# Side-chain recognition at the surface of a Segatella baroniae lipoprotein

The target was a putative lipoprotein from Segatella baroniae.

Target sequence: MLFKQNIFLLSLFLLATSCGHSHGDGREKVLDGFADAYFNYDFQTAAQFCSPESSKWLRYEASQMTQADVDRLASKGFGAAHSIVDVENLSDSLAQYTLDVNDYYATAALDSVGRVVDHMLFKVSLRRRNNNWEVVLDSPLRPYKPYQNK

Starting minibinder sequence: MKYTVEATKNDDGSRTFSLLDEDGDVVDEEVLSAESAELATPSLLHAFGVRLAPKLDMDAEVEVIEV

Computed backbone of the complex, before any changes:
Amino acid sequence: MLFKQNIFLLSLFLLATSCGHSHGDGREKVLDGFADAYFNYDFQTAAQFCSPESSKWLRYEASQMTQADVDRLASKGFGAAHSIVDVENLSDSLAQYTLDVNDYYATAALDSVGRVVDHMLFKVSLRRRNNNWEVVLDSPLRPYKPYQNK
Amino acid sequence: MKYTVEATKNDDGSRTFSLLDEDGDVVDEEVLSAESAELATPSLLHAFGVRLAPKLDMDAEVEVIEV
């Protein structure tokens, strides 16, 4: 009787594994690592989650910071957090997430004064390359304004 | 082109970030105040140093080194 139950359990596990054709395996871990770093101005760590071509846009963001922005960030005392509020699977190898970033420091370049804001939306794109997900930046990340109520 | 940024802690607690070209000559410099240098995380200090290179060449690679 033992091998019949083992065969049944093995088949059930195989079916569960087959049902794991999700796009989300490892993808959200990469997104979370990027967002935890990027929105807290840890661009060195953020670069580890990005395509190589994206690195120049992290350096660009650093270049937009003023001395006053750095002073305010140094004294902030608490990190920004994020939550996923939407995902769009554009293909098996391309996804776009909408993040709600809380307690985000908006620099003077983005906001006229430089201040912490309670909520700010961003869209972040991920691409799968060689079975690994990576964040792809082709421009600086900017706040998403949801005008589209189609 | 590669640039190196050297971060030096000054006697008053401020930090000087010096942008070096490939010949080792200083081509730009910026000072972070002692108060901010004391409170800043290592990641924020790195971002402050990286700021210098794009002023010269947006496509340049940059390495920040503490000395």

All structures and outcomes described here came from computational prediction, and none was tested by experiment.

## The first helix and its neighboring strand

Our model suggested that Ser36→Thr, in the binder's first helix, enhanced recognition of the target. Serine had rested against the target's Asp71 and formed a hydrogen bond with it, and threonine did both as well. The contacts therefore offered no clear explanation, although the added methyl group may have steadied the hydroxyl beside its partner. This variant became the current lead.

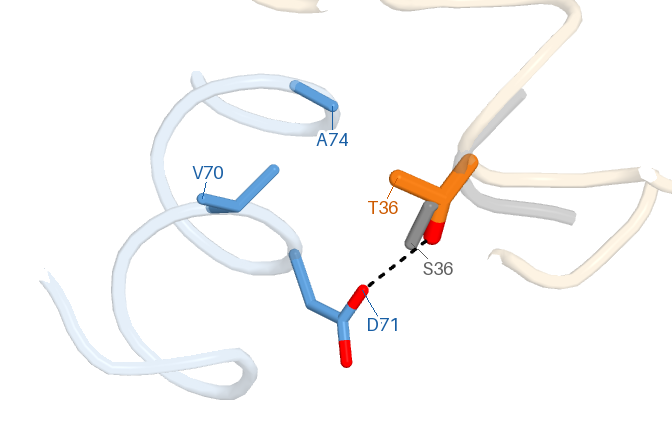
Ser36→Thr near the target's Val70, Asp71 and Ala74, with the old side chain in gray, the new one in orange and target residues in blue. These views use one predicted model apiece and draw its polar contacts as dashes; a bond that most other predictions lack is treated as absent in the text.

As a variant of the current lead, Leu32→Phe was predicted to be a much weaker binder. Leucine, on the third strand, had only grazed the target's Gln67, Val70 and Asp71, yet with phenylalanine no reliable bound arrangement emerged. A rigid ring may have been too bulky for this margin of the interface, or may have disturbed the binder's own packing. Leucine was retained.

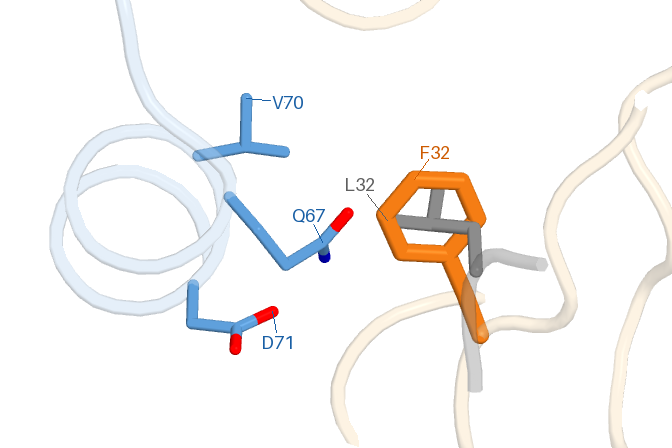
Leu32→Phe beside the target's Gln67, Val70 and Asp71.

## The second helix and the loop beyond it

The likely effect of Met58→Leu was stronger predicted binding. Both residues, in the loop after the second helix, lay against the target's Trp57 and Tyr60 and made a backbone hydrogen bond to its Arg59. The binder's Asp57 also gained a backbone hydrogen bond to that arginine. Leucine, being less flexible than methionine, plausibly settled the loop while preserving a nonpolar surface for the aromatic rings. The mutation was carried forward.

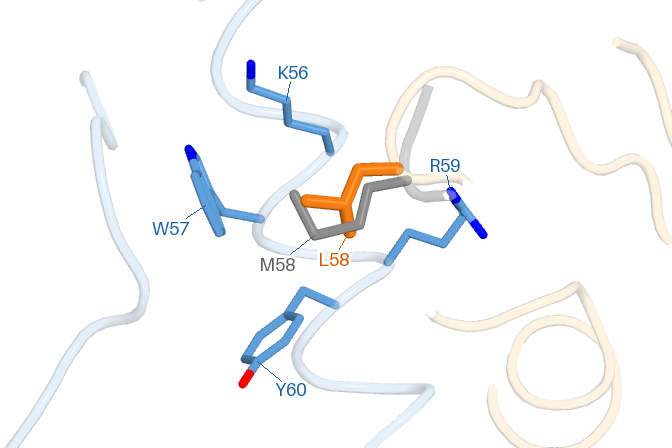
Met58→Leu with the target's Lys56, Trp57, Arg59 and Tyr60.

With Val31→Thr + Ala47→Met installed, the design was expected to prove a roughly equivalent binder. On the third strand, Thr31 made a backbone hydrogen bond to the target's Gln67, which valine had scarcely reached. In the second helix, Met47 kept alanine's contact with the target's Phe43 and extended to Ala62 and Met65.

Elsewhere, the binder's Leu58 gained contact with the target's Arg59, but Val50 and Asp57 lost their interactions with it, and Ser43 lost a hydrogen bond to the target's Asp42. Gains and losses apparently canceled, and neither mutation was kept.

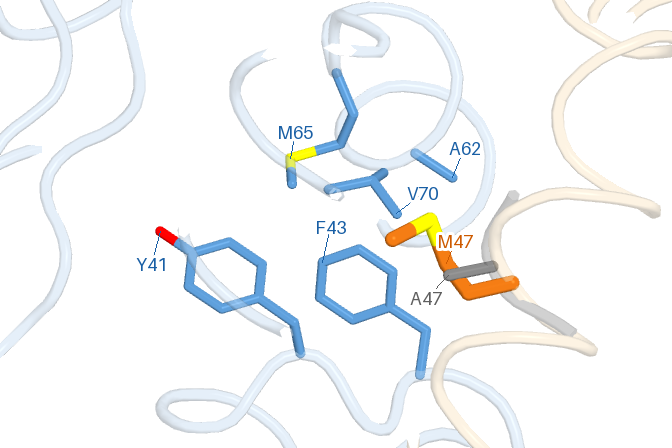
Ala47→Met among the target's Tyr41, Phe43, Ala62, Met65 and Val70.

Our model suggested that Leu44→Phe + His46→Tyr severely hindered recognition. In the second helix, Leu44 had covered a nonpolar patch formed by the target's Val70, Leu73 and Ala74, while His46 had leaned on the target's Gln44. The variant could not be placed on the target with confidence. Either larger ring might have crowded the interface, but the pair did not reveal which, and both were discarded.

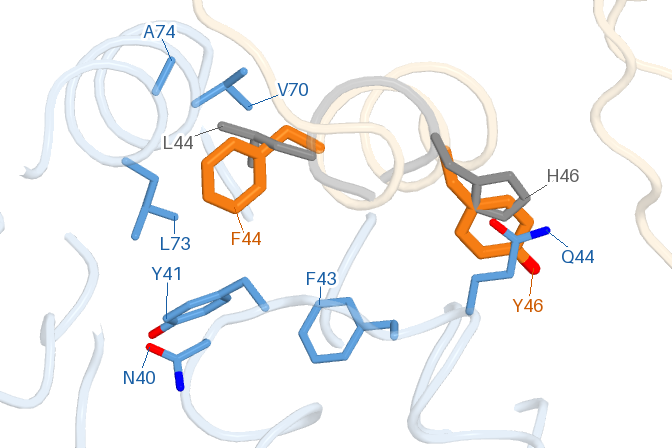
Leu44→Phe + His46→Tyr near the target's Phe43, Gln44, Val70, Leu73 and Ala74.

Relative to the current lead, Arg51→His + Pro54→Trp was computed to be a stronger binder. Both positions lay in the second helix. Arg51 had donated a hydrogen bond to the backbone of the target's Met65, whereas histidine only brushed Ala62, Ser63 and Met65. Pro54 had hardly reached the target's Arg59, whereas tryptophan lay against both Arg59 and Ala62.

The binder's Leu32 also closed onto the target's Gln67 and Val70, and Leu58 onto Arg59. In exchange, the binder lost the contacts of Ala47 with Phe43 and Val50 with Arg59, along with the hydrogen bond from Ser43 to Asp42. An indole ring is a good partner for arginine, and removing proline can regularize a helix, but the separate contributions of the mutations remained unknown. Both entered the current lead.

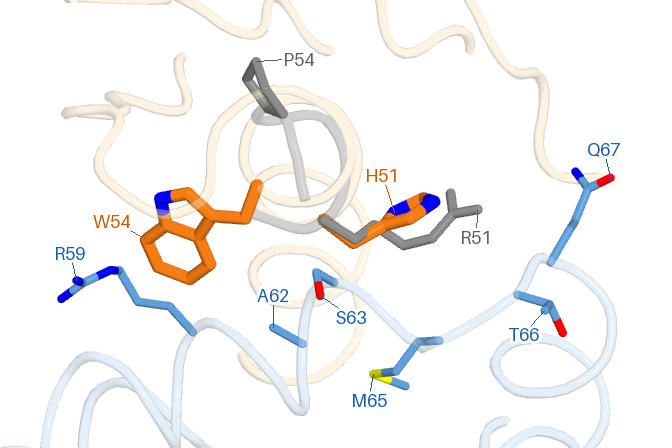
Arg51→His + Pro54→Trp beside the target's Arg59, Ala62, Ser63 and Met65.

The likely effect of Phe48→Arg + Asp59→Gly was a steep fall in predicted binding. The binder's Phe48, in the second helix, had sat against the target's Gln67 and Val70, and its loop residue Asp59 had formed a salt bridge with the target's Arg59. No dependable model of the complex was obtained. The pair put a charge on a largely nonpolar contact and removed a complementary charge elsewhere, and either change could have been costly. The current lead stood.

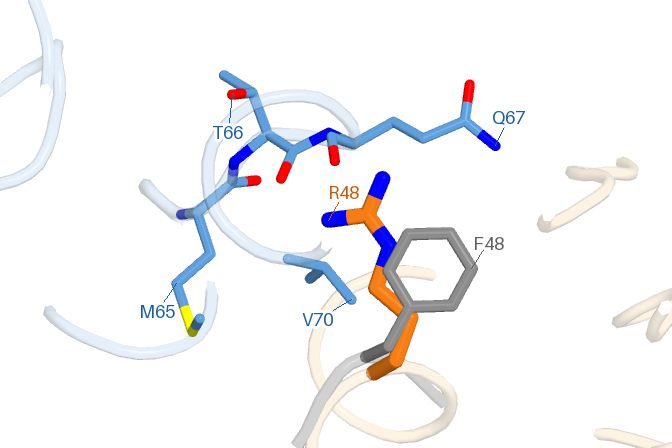
Phe48→Arg, overlaid on the earlier design's pose, near the target's Met65, Thr66, Gln67 and Val70.

With Ser43→Arg + Phe48→Ser + His51→Asn installed, the design was expected to be a far inferior binder. Along the second helix, Ser43 had touched the target's Asp42, Phe48 had covered Gln67 and Val70, and His51 had skimmed Ala62, Ser63 and Met65. The variant had no convincing binding position. Loss of the phenyl ring was again a plausible cause, though it could not be separated from the other changes. None was adopted.

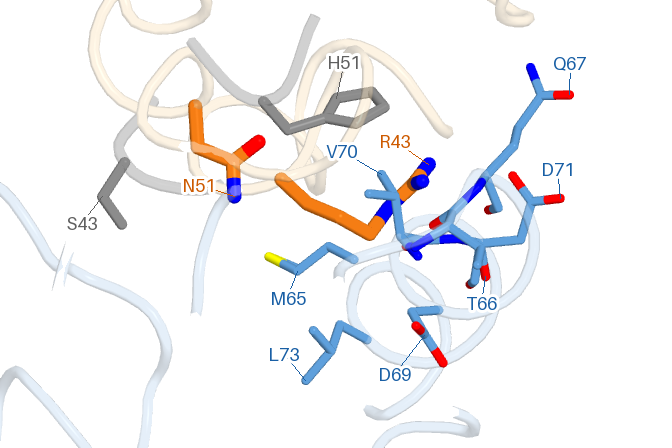
Ser43→Arg + His51→Asn, overlaid on the earlier design's pose, with target residues including Met65, Gln67, Val70 and Leu73.

## The start of the second helix

Our model suggested that Leu44→Ala greatly impaired recognition. Leucine had spanned the target's Val70, Leu73 and Ala74, and with alanine the placement of the binder became uncertain. A methyl group presumably left the patch poorly covered, with nothing else in this design to make up the difference. Leucine stayed.

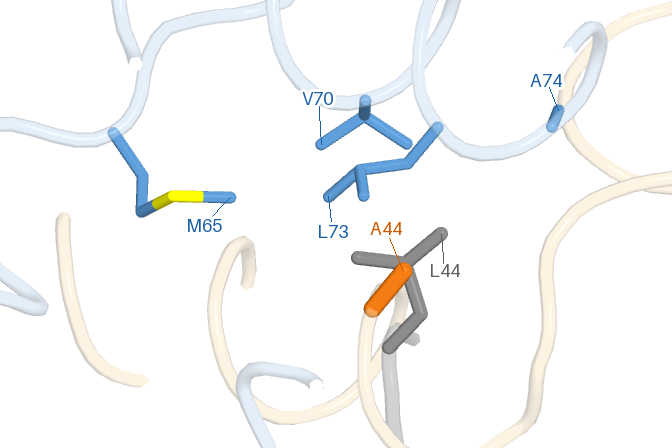
Leu44→Ala facing the target's Met65, Val70, Leu73 and Ala74.

As a variant of the current lead, Ser43→Leu was predicted to bind far more weakly. Leucine touched the target's Asp42 just as serine had, and the binder's His51 even gained a hydrogen bond to the backbone of the target's Ala62. These contacts did not account for the loss. One possibility was that a nonpolar side chain screened the carboxylate from water without offering it a polar partner. Serine was kept.

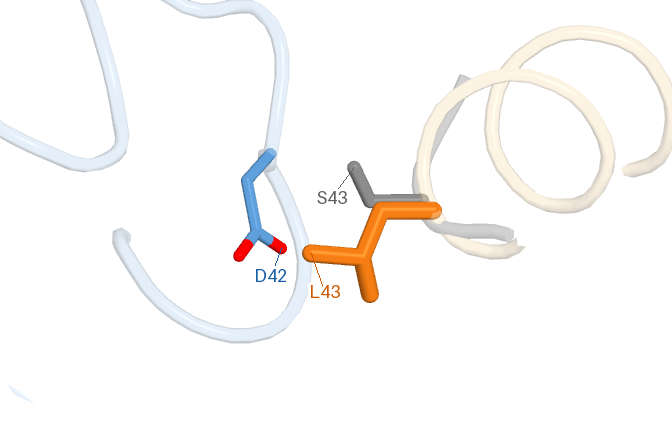
Ser43→Leu next to the target's Asp42.

The likely effect of Ala47→Lys was much weaker predicted binding. Alanine had made only glancing contact with the target's Tyr41, Phe43 and Met65, and the lysine variant yielded no trustworthy complex. Since methionine had been accommodated here in an earlier double variant, length alone seemed an insufficient explanation. More probably, a charged amine was unwelcome among these aromatic and nonpolar neighbors. The mutation was dropped.

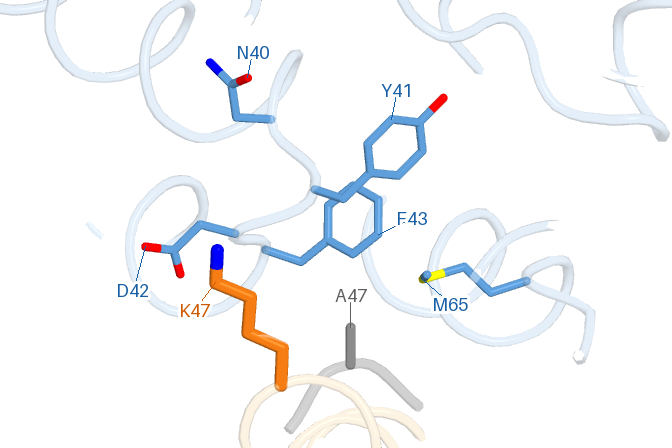
Ala47→Lys near the target's Tyr41, Asp42, Phe43 and Met65.

## Contacts with the target's Tyr60 and Val70 regions

With Leu58→Gln installed, the design was expected to prove a markedly inferior binder. Glutamine preserved the loop's backbone hydrogen bond to the target's Arg59 but gave up leucine's packing against Arg59 and Tyr60. The binder's Phe48 also lost contact with the target's Gln67.

New hydrogen bonds appeared, from the binder's His46 to the target's Gln44 and from His51 to the backbones of Ala62 and Met65, but they evidently did not compensate. Taken with the methionine and leucine results, this implied that position 58 needed a nonpolar side chain. Leucine remained in place.

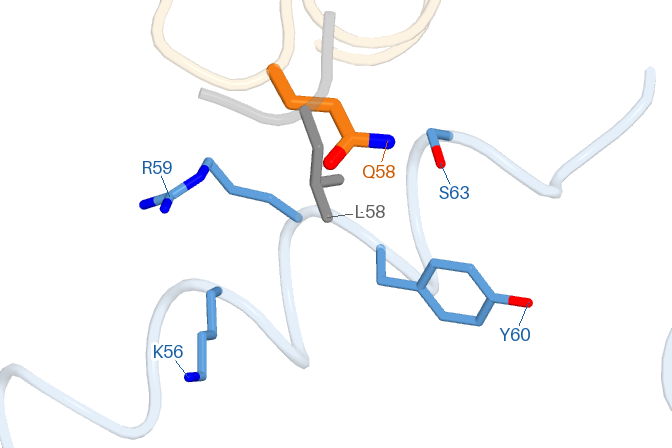
Leu58→Gln with the target's Lys56, Arg59, Tyr60 and Ser63.

Our model suggested that Leu44→Met strongly hindered recognition. Leucine's contacts with the target's Val70, Leu73 and Ala74 gave way to a complex that could not be modeled reliably. Methionine is similarly nonpolar and close in size, so on this backbone the patch appeared sensitive to shape as well as hydrophobicity. The current lead was unchanged.

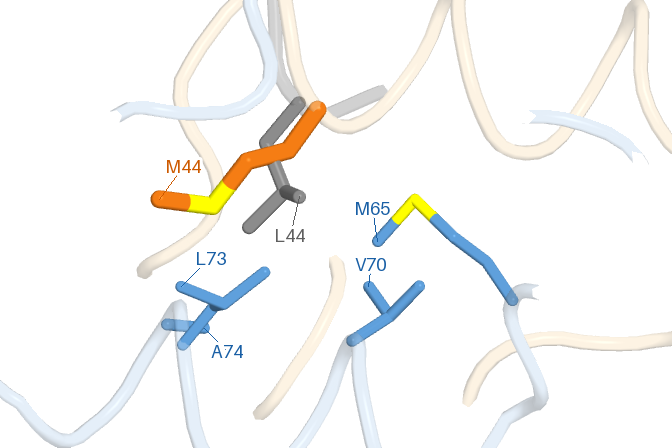
Leu44→Met opposite the target's Met65, Val70, Leu73 and Ala74.

Compared with the current lead, Leu44→Val + Lys55→Leu was computed to be a much weaker binder. Valine still met the target's Val70 and Leu73 but no longer reached Ala74. At position 55, late in the second helix, leucine grazed the target's Ser63 as lightly as lysine had. Valine's shorter reach and poorer fit to a helix were plausible causes, although a cost from replacing lysine could not be excluded. Both mutations were set aside.

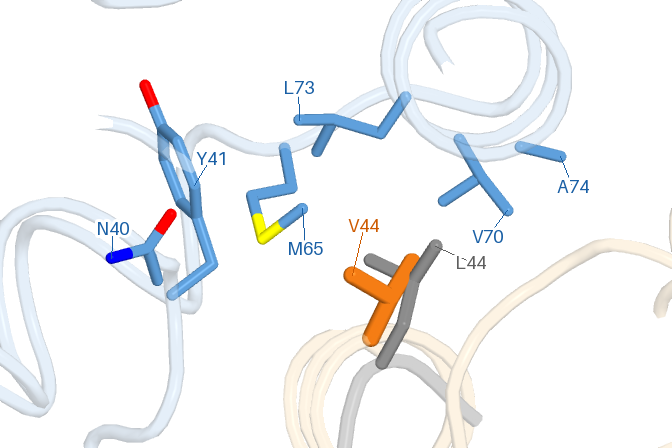
Leu44→Val near the target's Tyr41, Met65, Val70, Leu73 and Ala74.

The likely effect of Leu44→Gly + Asp59→Glu was a large decline in predicted binding. Glycine removed the side chain that had covered the target's Val70, Leu73 and Ala74, while glutamate kept the charge that had paired with its Arg59, on a longer arm. With no credible bound structure, survival of the salt bridge could not be judged. The alanine result suggested that truncation at position 44 could have been enough to cause the decline. Neither change was retained.

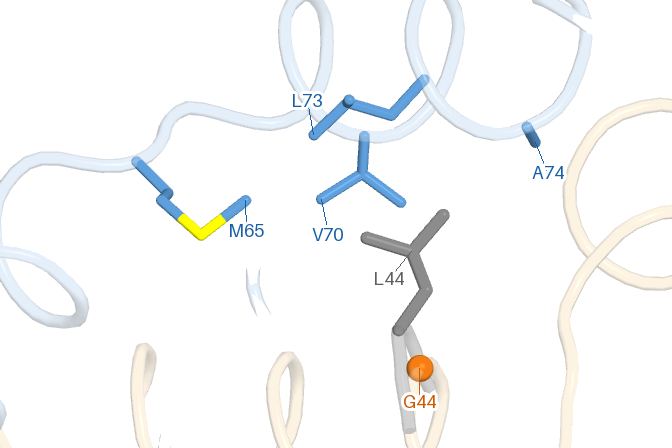
Leu44→Gly, overlaid on the earlier design's pose, facing the target's Met65, Val70, Leu73 and Ala74.

With Val31→Gln + Thr41→Pro + Leu44→Ala installed, the design was expected to be a superior binder. Gln31 made the same backbone hydrogen bond to the target's Gln67 that valine made in the current lead. Ala44 only skimmed the target's Tyr41, Val70 and Leu73. However, Pro41, in the loop before the second helix, settled against the target's Leu73, where threonine had made no lasting contact. The binder's Thr36 and Ala40 both gained contact with Ala74, and Ala47 returned to the target's Phe43.

Leu44→Ala alone had been very damaging in the same background, so one or both accompanying mutations changed its effect. Proline may have shaped the loop so that several small residues shared the surface once covered by leucine, though its role was not isolated from that of Gln31. All three were carried forward.

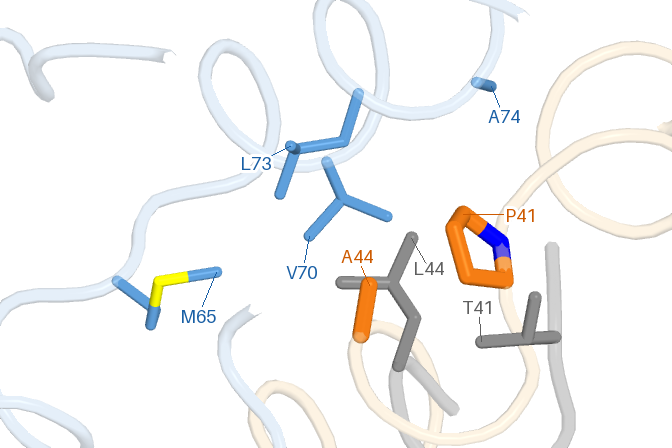
Leu44→Ala + Thr41→Pro beside the target's Met65, Val70, Leu73 and Ala74.

Our model suggested that Phe48→Arg sharply reduced recognition. Phenylalanine had rested on the target's Thr66, Gln67 and Val70, and with arginine no bound orientation could be trusted. Here the mutation stood alone, supporting the inference from the earlier arginine and serine variants that this site needed a broad nonpolar side chain. Phenylalanine was retained.

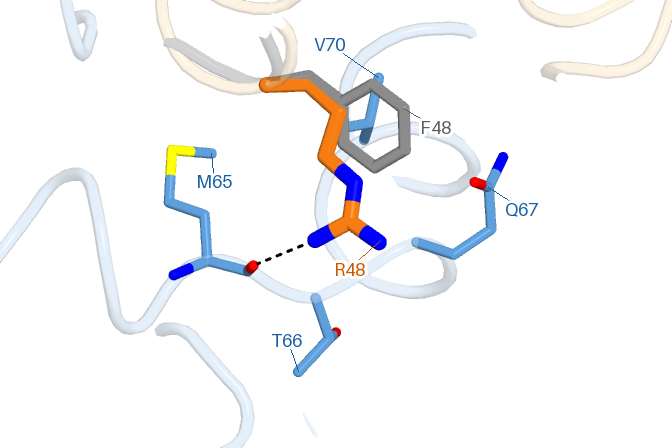
Phe48→Arg against the target's Met65, Thr66, Gln67 and Val70.

## The assembled interface

The best design overall combined Val31→Gln, Ser36→Thr, Thr41→Pro, Leu44→Ala, Arg51→His, Pro54→Trp and Met58→Leu. It was predicted to bind far better than the starting minibinder, and its interface was modeled with confidence.

Final sequence: MKYTVEATKNDDGSRTFSLLDEDGDVVDEEQLSAETAELAPPSALHAFGVHLAWKLDLDAEVEVIEV

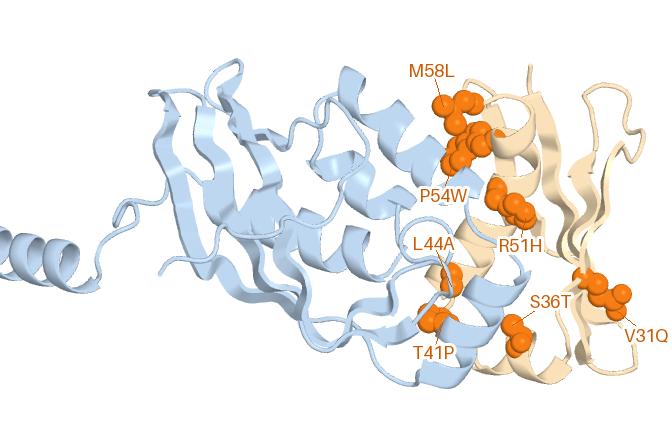
The final complex, with the target in pale blue, the binder in pale orange and side chains that differ from the start as orange spheres.

## What the predictions favored

Around the target's Val70, Leu73 and Ala74, the predictions favored closely fitted nonpolar cover. The binder's Phe48 and Leu32 lay against Val70 and the nearby Gln67, while Thr36 added a hydrogen bond to Asp71. Leu73 and Ala74 could be covered either by Leu44 or by Pro41 together with Thr36, Leu39 and Ala40. Alanine at position 44 was favored only in the company of Pro41 and Gln31.

Around the target's Arg59 and Tyr60, the preferred binder offered leucine at position 58, a salt bridge from Asp59, and an aromatic face from Trp54, which was introduced together with His51. Near the target's Asp42 and Phe43, a small polar Ser43 and an uncharged residue at position 47 suited the surface.

The predictions disfavored charge at binder positions 47 and 48, a polar side chain at 58, leucine at 43, phenylalanine at 32, and replacement of Leu44 without other cover for its patch. Extra hydrogen bonds did not offset lost nonpolar packing in these models.